# Fitting a minibinder to an SRPBCC family protein

An arginine stood among the leucines on one helical face of the target, an SRPBCC family protein from Rhodobacterales, offering both a positive charge and a long carbon stem to lean against. The binder was a 68-residue miniprotein with three helices.

Target sequence: MEISGSQDIEAPIDFVFDEITDFDGFTRQALRRGVEVARLDDLQGPVEGMAWKTAFDFRGKRRKMRIQLTQCSRPNFLSAQSRMPGMETEFDAELVALSRTRTRLAIRFELKPQSLAARLLVQSLKLARGNLKKRLGKRLANFVKQTEERYNSAI

Starting binder: SEEEDIKKGLEVYLSFVKGVKKTKSKEKKKQLAELYIKFMLNVEKATNDEEFYEAYRAFFKGLRKIVS

Co-folded model of the target and the binder:
Amino acid sequence: MEISGSQDIEAPIDFVFDEITDFDGFTRQALRRGVEVARLDDLQGPVEGMAWKTAFDFRGKRRKMRIQLTQCSRPNFLSAQSRMPGMETEFDAELVALSRTRTRLAIRFELKPQSLAARLLVQSLKLARGNLKKRLGKRLANFVKQTEERYNSAI
Amino acid sequence: SEEEDIKKGLEVYLSFVKGVKKTKSKEKKKQLAELYIKFMLNVEKATNDEEFYEAYRAFFKGLRKIVS
């Protein structure tokens, strides 16, 4: 199952890339929400091979997930893979400079169920596909607003 | 078969959604949500079709008690 979204951002591509690779910032947000996050490596900077272990509550159970940055090609592309029992997920983010101060961000999630329970979950998500795309679009719009605000404050 | 189990699992989900839409009671909606979560946890534990089918039957038994 694939879910995608795209947004244009009034900021330069290198600024936007720094925002989407601010993994320490994303970790702090996750910790505030009760998600456990720990690094699995000692690599510095946003580079391929960075990895995290996470734990969170979902549907009555503590879930554990490993996330790995599988590609990091500044300023245009990054990808990550996540693995949890019965489910594998891929995430891509692509940046295209539309101008010196405008960037297109396209994101893609792919859900790869491997267990019966994960296949049932994915089937239920397919029935709610429109709602999931709407939620993704809202989160993307919030990210765009925050990114533009930060850029405008930095210039 | 796994294909048949998938069809029954989808039936459970759709019946859960229908049950939530039909009830106005906040307490009954919570009971329905807990019932559906229990179904999914039982599916995760299931090692064969009989255990899956037991989870399926238990869901519909609980559904009838909540929405009757």

That arginine was target Arg119, flanked by Leu116, Ala117 and Leu120, with Gln123, Ser124 and Leu127 farther along. Beside them, the target presented Arg59 on a loop and Lys61 and Arg63 on a strand.

Binding was judged by a computer model, so every structure and outcome here was computed rather than measured. Each trial altered the incumbent, the best binder so far, and was compared with it.

## The edges of the site

The first trial put aspartate in place of Tyr36, in the binder's second helix. In a word, the prediction was worse, and by a wide margin. The tyrosine had only grazed target Arg59, yet the variant could not be placed with confidence. So faint a contact hardly explained this, although the ring may have supported the binder's own fold.

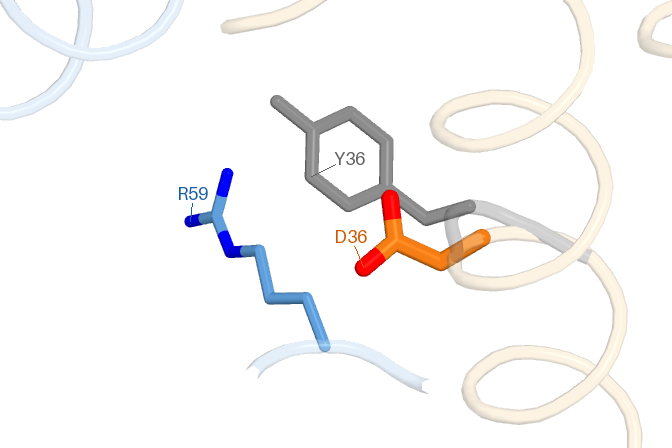
Aspartate in place of Tyr36, overlaid on the earlier pose, with the old side chain gray, the new one orange and target Arg59 blue. Throughout, dashed lines are the polar contacts of just the one model drawn; some don't hold up in repeat predictions, and the text doesn't count them.

Next came glutamine in place of Tyr13, in the first helix, and glutamate in place of Leu41, in the second. Affinity was estimated to be far below the incumbent's. Tyr13 had covered target Ser124 and Leu127, Leu41 had rested on target Lys61, and no reliable binding mode remained. Either polar replacement could have removed useful packing.

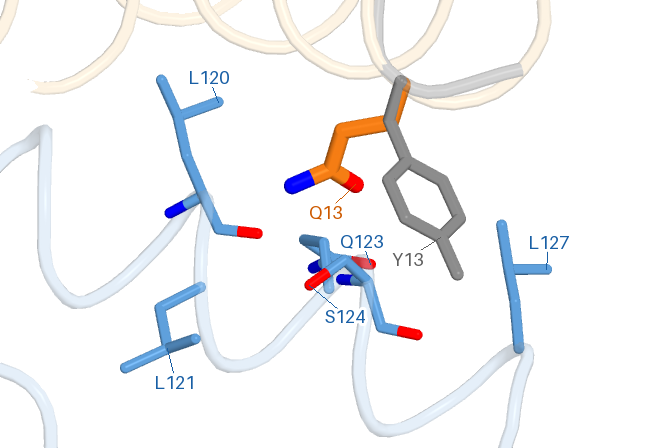
Glutamine in place of Tyr13, overlaid on the earlier pose near target Leu120, Ser124 and Leu127.

## The first helix and its neighbors

With aspartate in place of Glu3, near the start of the first helix, the modelled grip was tighter than before. Neither residue touched the target steadily, so the contacts did not explain why a shorter acid helped. This variant became the incumbent.

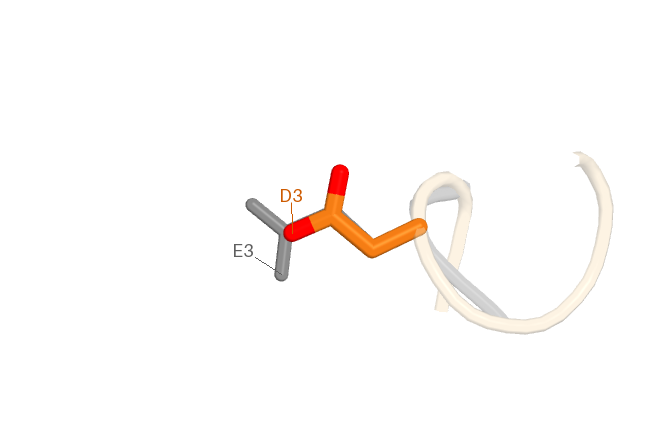
Aspartate in place of Glu3, with no target residue close enough to draw.

Phenylalanine in place of Asp5, in the first helix, came with isoleucine in place of Leu41. The model flagged a large possible loss of affinity. The original residues had met target Leu116 and Lys61 respectively, but the variant's position was uncertain. Both newcomers were nonpolar, so the ring's bulk or isoleucine's branching near the backbone may have been the difficulty.

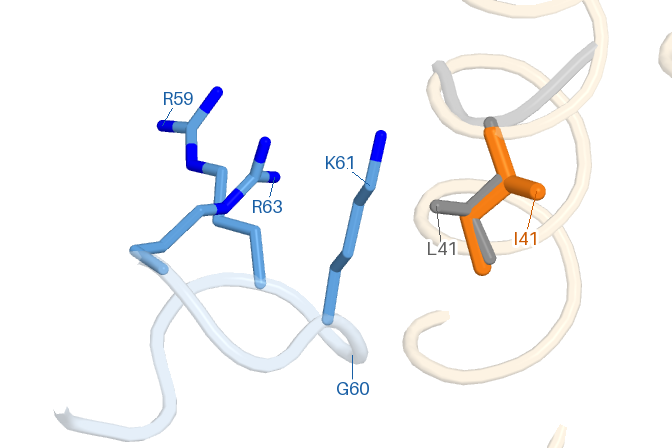
Isoleucine in place of Leu41, near target Arg59, Lys61 and Arg63.

Another trial combined leucine in place of Tyr13 with threonine in place of Glu44, in the second helix. The computed verdict was much worse, and no dependable complex emerged. The pair gave up both the ring over target Ser124 and Leu127 and the salt bridges from Glu44 to target Lys61 and Arg63. Their separate costs could not be told apart.

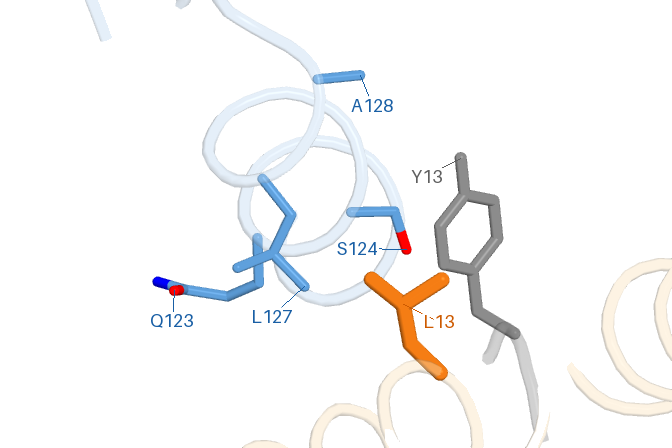
Leucine in place of Tyr13, near target Gln123, Ser124 and Leu127.

For tyrosine in place of Leu14, in the first helix, estimated affinity fell far below the incumbent's. Both residues lay against target Leu127, and binder Met40 even gained a contact with target Leu120. The contacts left the loss unexplained, though a large ring with a polar tip may have fitted poorly here.

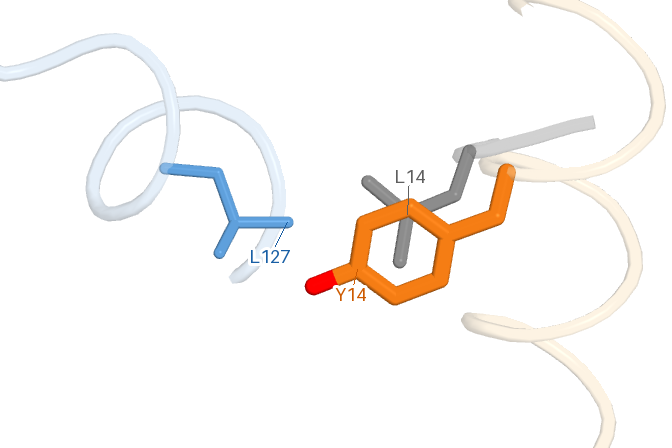
Tyrosine in place of Leu14, beside target Leu127.

Leucine in place of Ile6, in the first helix, together with isoleucine in place of Met40, in the second, loosened the predicted grip greatly. Ile6 had nestled among target Leu116, Arg119 and Leu120, while Met40 had touched target Ala117. The model could no longer settle on an arrangement. Both changes preserved nonpolar character, suggesting that shape mattered at one position or both.

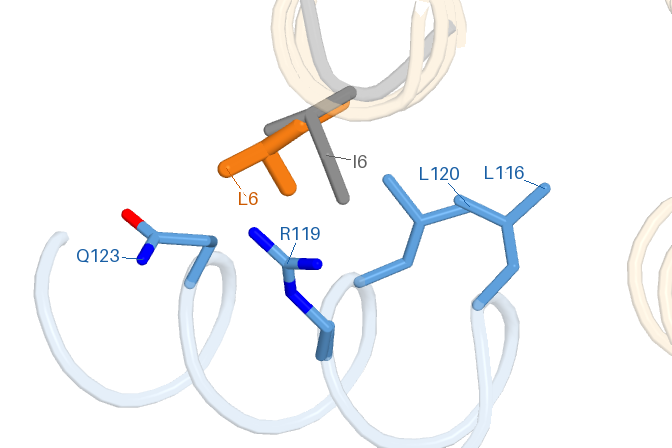
Leucine in place of Ile6, overlaid on the earlier pose among target Leu116, Arg119, Leu120 and Gln123.

## Along the second helix

Arginine in place of Leu41 raised a flag for a large possible drop in affinity. Leucine had leaned on target Lys61, whereas the arginine variant had no trustworthy placement. Positive charge beside a basic patch was probably unwelcome. Since the glutamate and isoleucine variants had also fared badly, albeit with other changes, leucine's shape may have counted too.

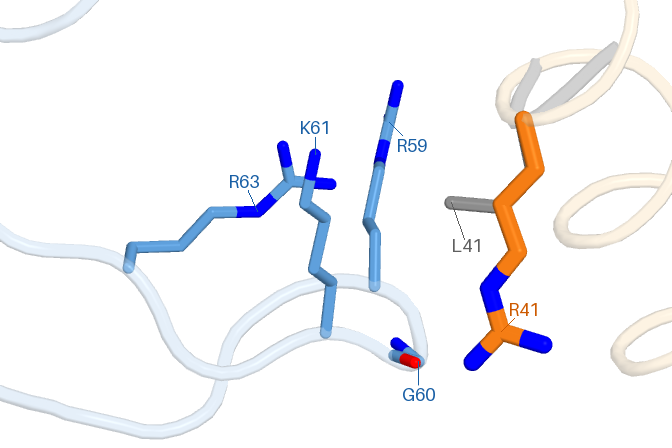
Arginine in place of Leu41, overlaid on the earlier pose near target Arg59, Lys61 and Arg63.

The prediction for tryptophan in place of Phe39 came down to two words: far worse. Phenylalanine had made no steady contact with the target. The larger ring just brushed target Leu120, while binder Met40 lost its hold on target Ala117, so the added bulk may have disturbed neighboring packing.

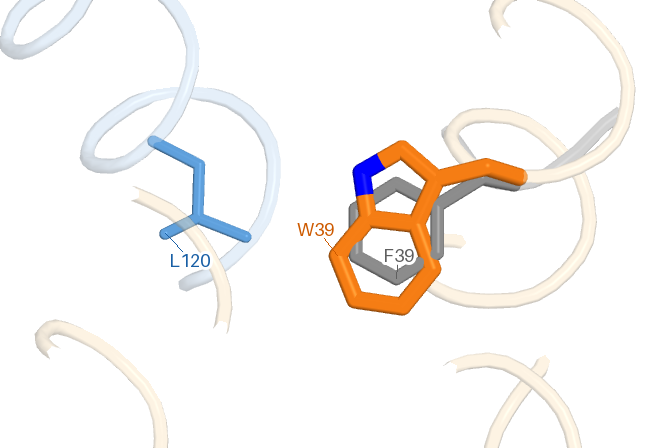
Tryptophan in place of Phe39, near target Leu120.

Aspartate in place of Tyr36 returned, now with glutamine in place of Glu44. Estimated affinity was much lower than the incumbent's, and the binding geometry was unresolved. Glutamine removed the charge that had paired with target Lys61 and Arg63. However, the change at position 36 had been damaging alone, so this trial said little about position 44.

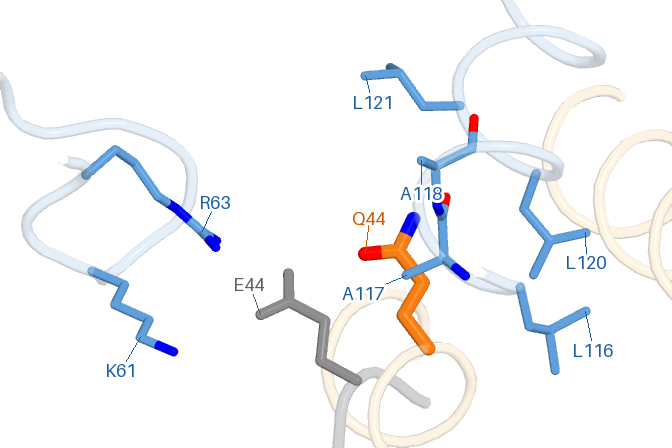
Glutamine in place of Glu44, overlaid on the earlier pose near target Lys61, Arg63 and Ala117.

Alanine in place of Gly19, in the first helix, was paired with valine in place of Ala46, in the loop after the second. The computed grip tightened. Position 19 stayed clear of the target, and Val46 newly skimmed target Leu116. Elsewhere, binder Asp3 formed a salt bridge with target Arg119, and binder Leu10 and Phe39 settled against target Leu120. Alanine may have steadied its helix, or valine may have adjusted the fit. Both changes entered the incumbent.

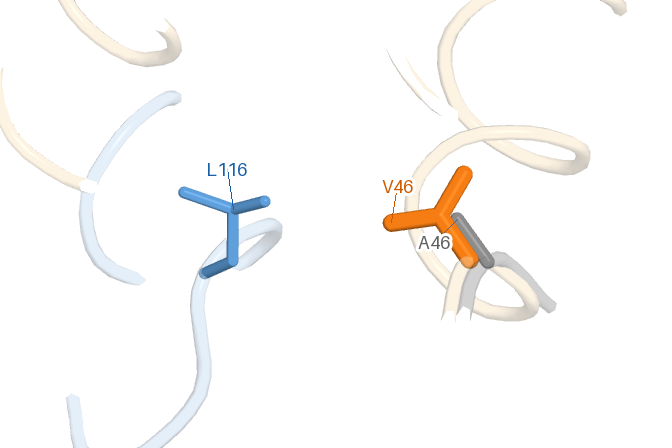
Valine in place of Ala46, near target Leu116.

## Around target Leu116 and Leu120

Proline in place of Glu2, at the start of the first helix, accompanied aspartate in place of Phe39. The model signalled a severe possible affinity loss. Glu2 had touched target Leu116 and formed a salt bridge with target Arg119, and Phe39 now bordered target Leu120. No convincing complex formed, plausibly because proline removed a charge pair or aspartate put a charge against a leucine.

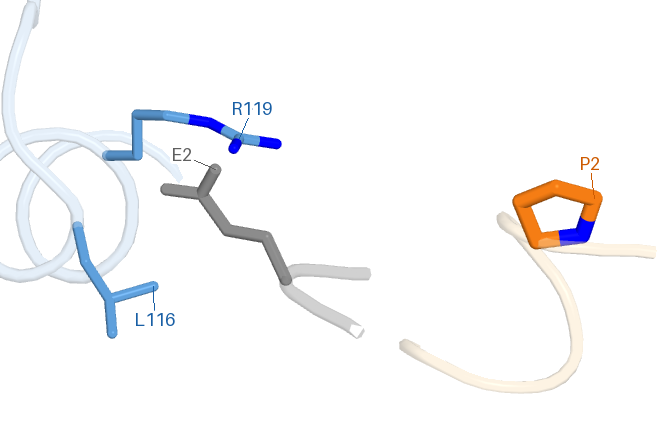
Proline in place of Glu2, overlaid on the earlier pose beside target Leu116 and Arg119.

The next trial used leucine in place of Asp5 and lysine in place of Tyr56, in the third helix. In a word, the forecast was better. Position 5 still met target Leu116, now with a nonpolar side chain, while position 56 had no steady target contact either way. Binder Ile6 gained target Gln123, and binder Phe52 lost target Leu116. Leucine against leucine was an appealing explanation, perhaps a neater fit than the earlier phenylalanine, but neither change was isolated. Both were carried forward.

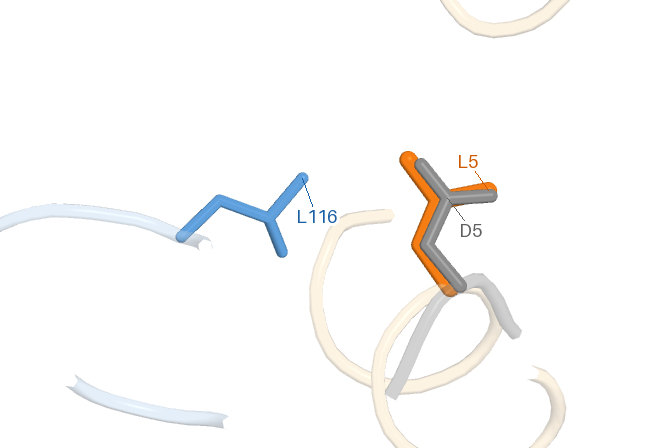
Leucine in place of Asp5, beside target Leu116.

With alanine in place of Gly9, in the first helix, and isoleucine in place of Val43, in the second, affinity was estimated to be far below the incumbent's. Alanine pressed on target Leu120, which glycine had only grazed, but isoleucine kept target Ala117 and lost Leu116. Binder Phe52 regained that leucine, while binder Glu2 let go of it and Ile6 left target Gln123. Two slightly larger side chains may have overfilled a snug interface.

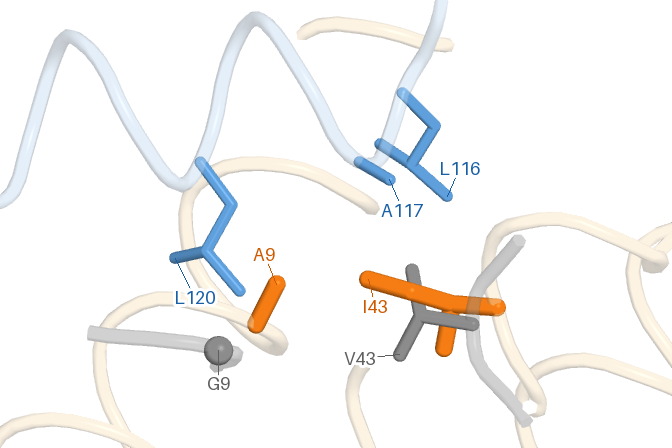
Isoleucine in place of Val43 and alanine in place of Gly9, near target Leu116, Ala117 and Leu120.

## From the periphery to the center

Tyrosine in place of binder Leu63, in the third helix, and glycine in place of the terminal Ser68 left the modelled grip about as tight as before. Neither position engaged the target before or after, consistent with the lack of effect. The incumbent stayed.

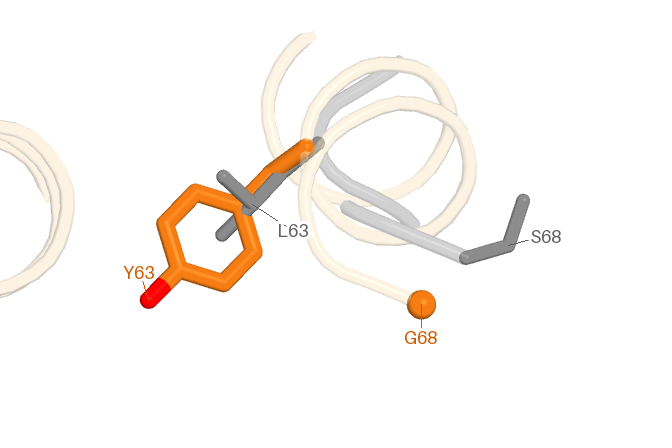
Tyrosine in place of binder Leu63 and glycine in place of Ser68, with no target residue close enough to draw.

Isoleucine in place of Leu14, with phenylalanine in place of binder Leu63, was flagged as probably making no difference to affinity. Isoleucine maintained the contact with target Leu127, and position 63 remained away from the interface. Set beside the tyrosine result, this suggested that position 14 suited a medium-sized aliphatic residue. Neither change was kept.

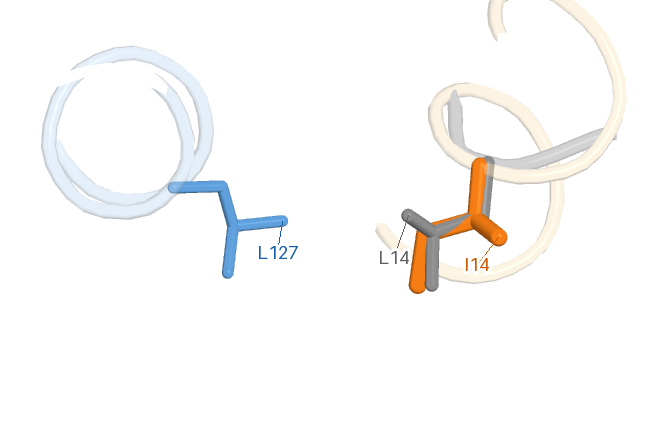
Isoleucine in place of Leu14, beside target Leu127.

Aspartate in place of Glu44 could be summed up as a plainly worse prediction. It kept the salt bridge to target Lys61 and the contact with target Ala117, but lost the bridge to target Arg63. With the charge unchanged, glutamate's extra carbon apparently supplied the reach to engage both basic residues.

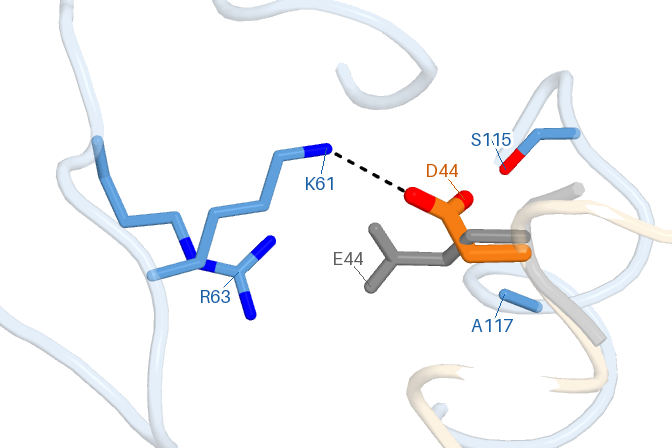
Aspartate in place of Glu44, near target Lys61, Arg63 and Ala117.

Asparagine in place of Leu10, in the first helix, came with threonine in place of Val43. Estimated affinity was far lower than the incumbent's. Leucine had lain against target Leu120 and Gln123, whereas asparagine only brushed Gln123 and Leu127. Threonine traded target Leu116 and Ala117 for Leu120. Binder Met40 shifted from target Ala117 to Leu121, and binder Glu2 leaned onto target Arg119. Polar groups probably suited this greasy center poorly, though either change could have been responsible.

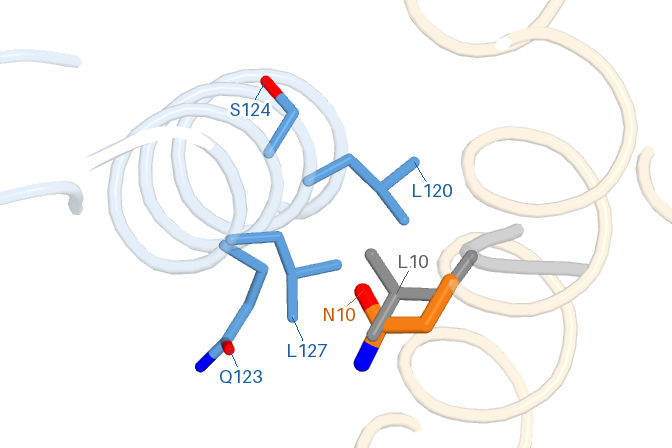
Asparagine in place of Leu10, near target Leu120, Gln123 and Leu127.

## The interface as a whole

The best design carried aspartate in place of Glu3, leucine in place of Asp5, alanine in place of Gly19, valine in place of Ala46 and lysine in place of Tyr56. It was predicted to bind far better than the starting design, with a confidently modelled interface.

Final binder: SEDELIKKGLEVYLSFVKAVKKTKSKEKKKQLAELYIKFMLNVEKVTNDEEFYEAKRAFFKGLRKIVS

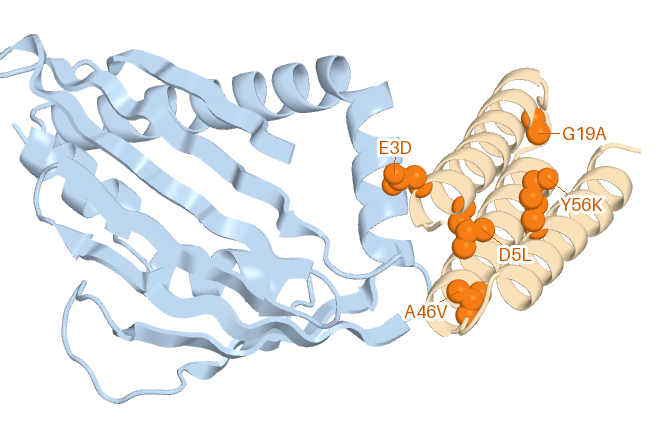
The whole final complex, with the target pale blue, the binder pale orange and side chains that differ from the start as orange spheres.

The predictions favored a closely fitted nonpolar center. Binder Leu5, Ile6, Leu10, Phe39, Met40 and Val43 covered the surface around target Leu116, Ala117 and Leu120, while binder Tyr13 and a leucine or isoleucine at position 14 met target Leu127. At the margins, they favored acids: binder Glu2 and Asp3 for target Arg119, and a full-length glutamate at position 44 for target Lys61 and Arg63. Binder Leu41 and Tyr36 were best retained beside that basic patch.

They disfavored larger rings at binder positions 14 and 39, arginine at 41, aspartate at 36 and a shorter acid at 44. Paired changes also cautioned, less conclusively, against crowding positions 9 and 43 or making the center polar. The computed gains came with the main contact residues left in place and changes made around them.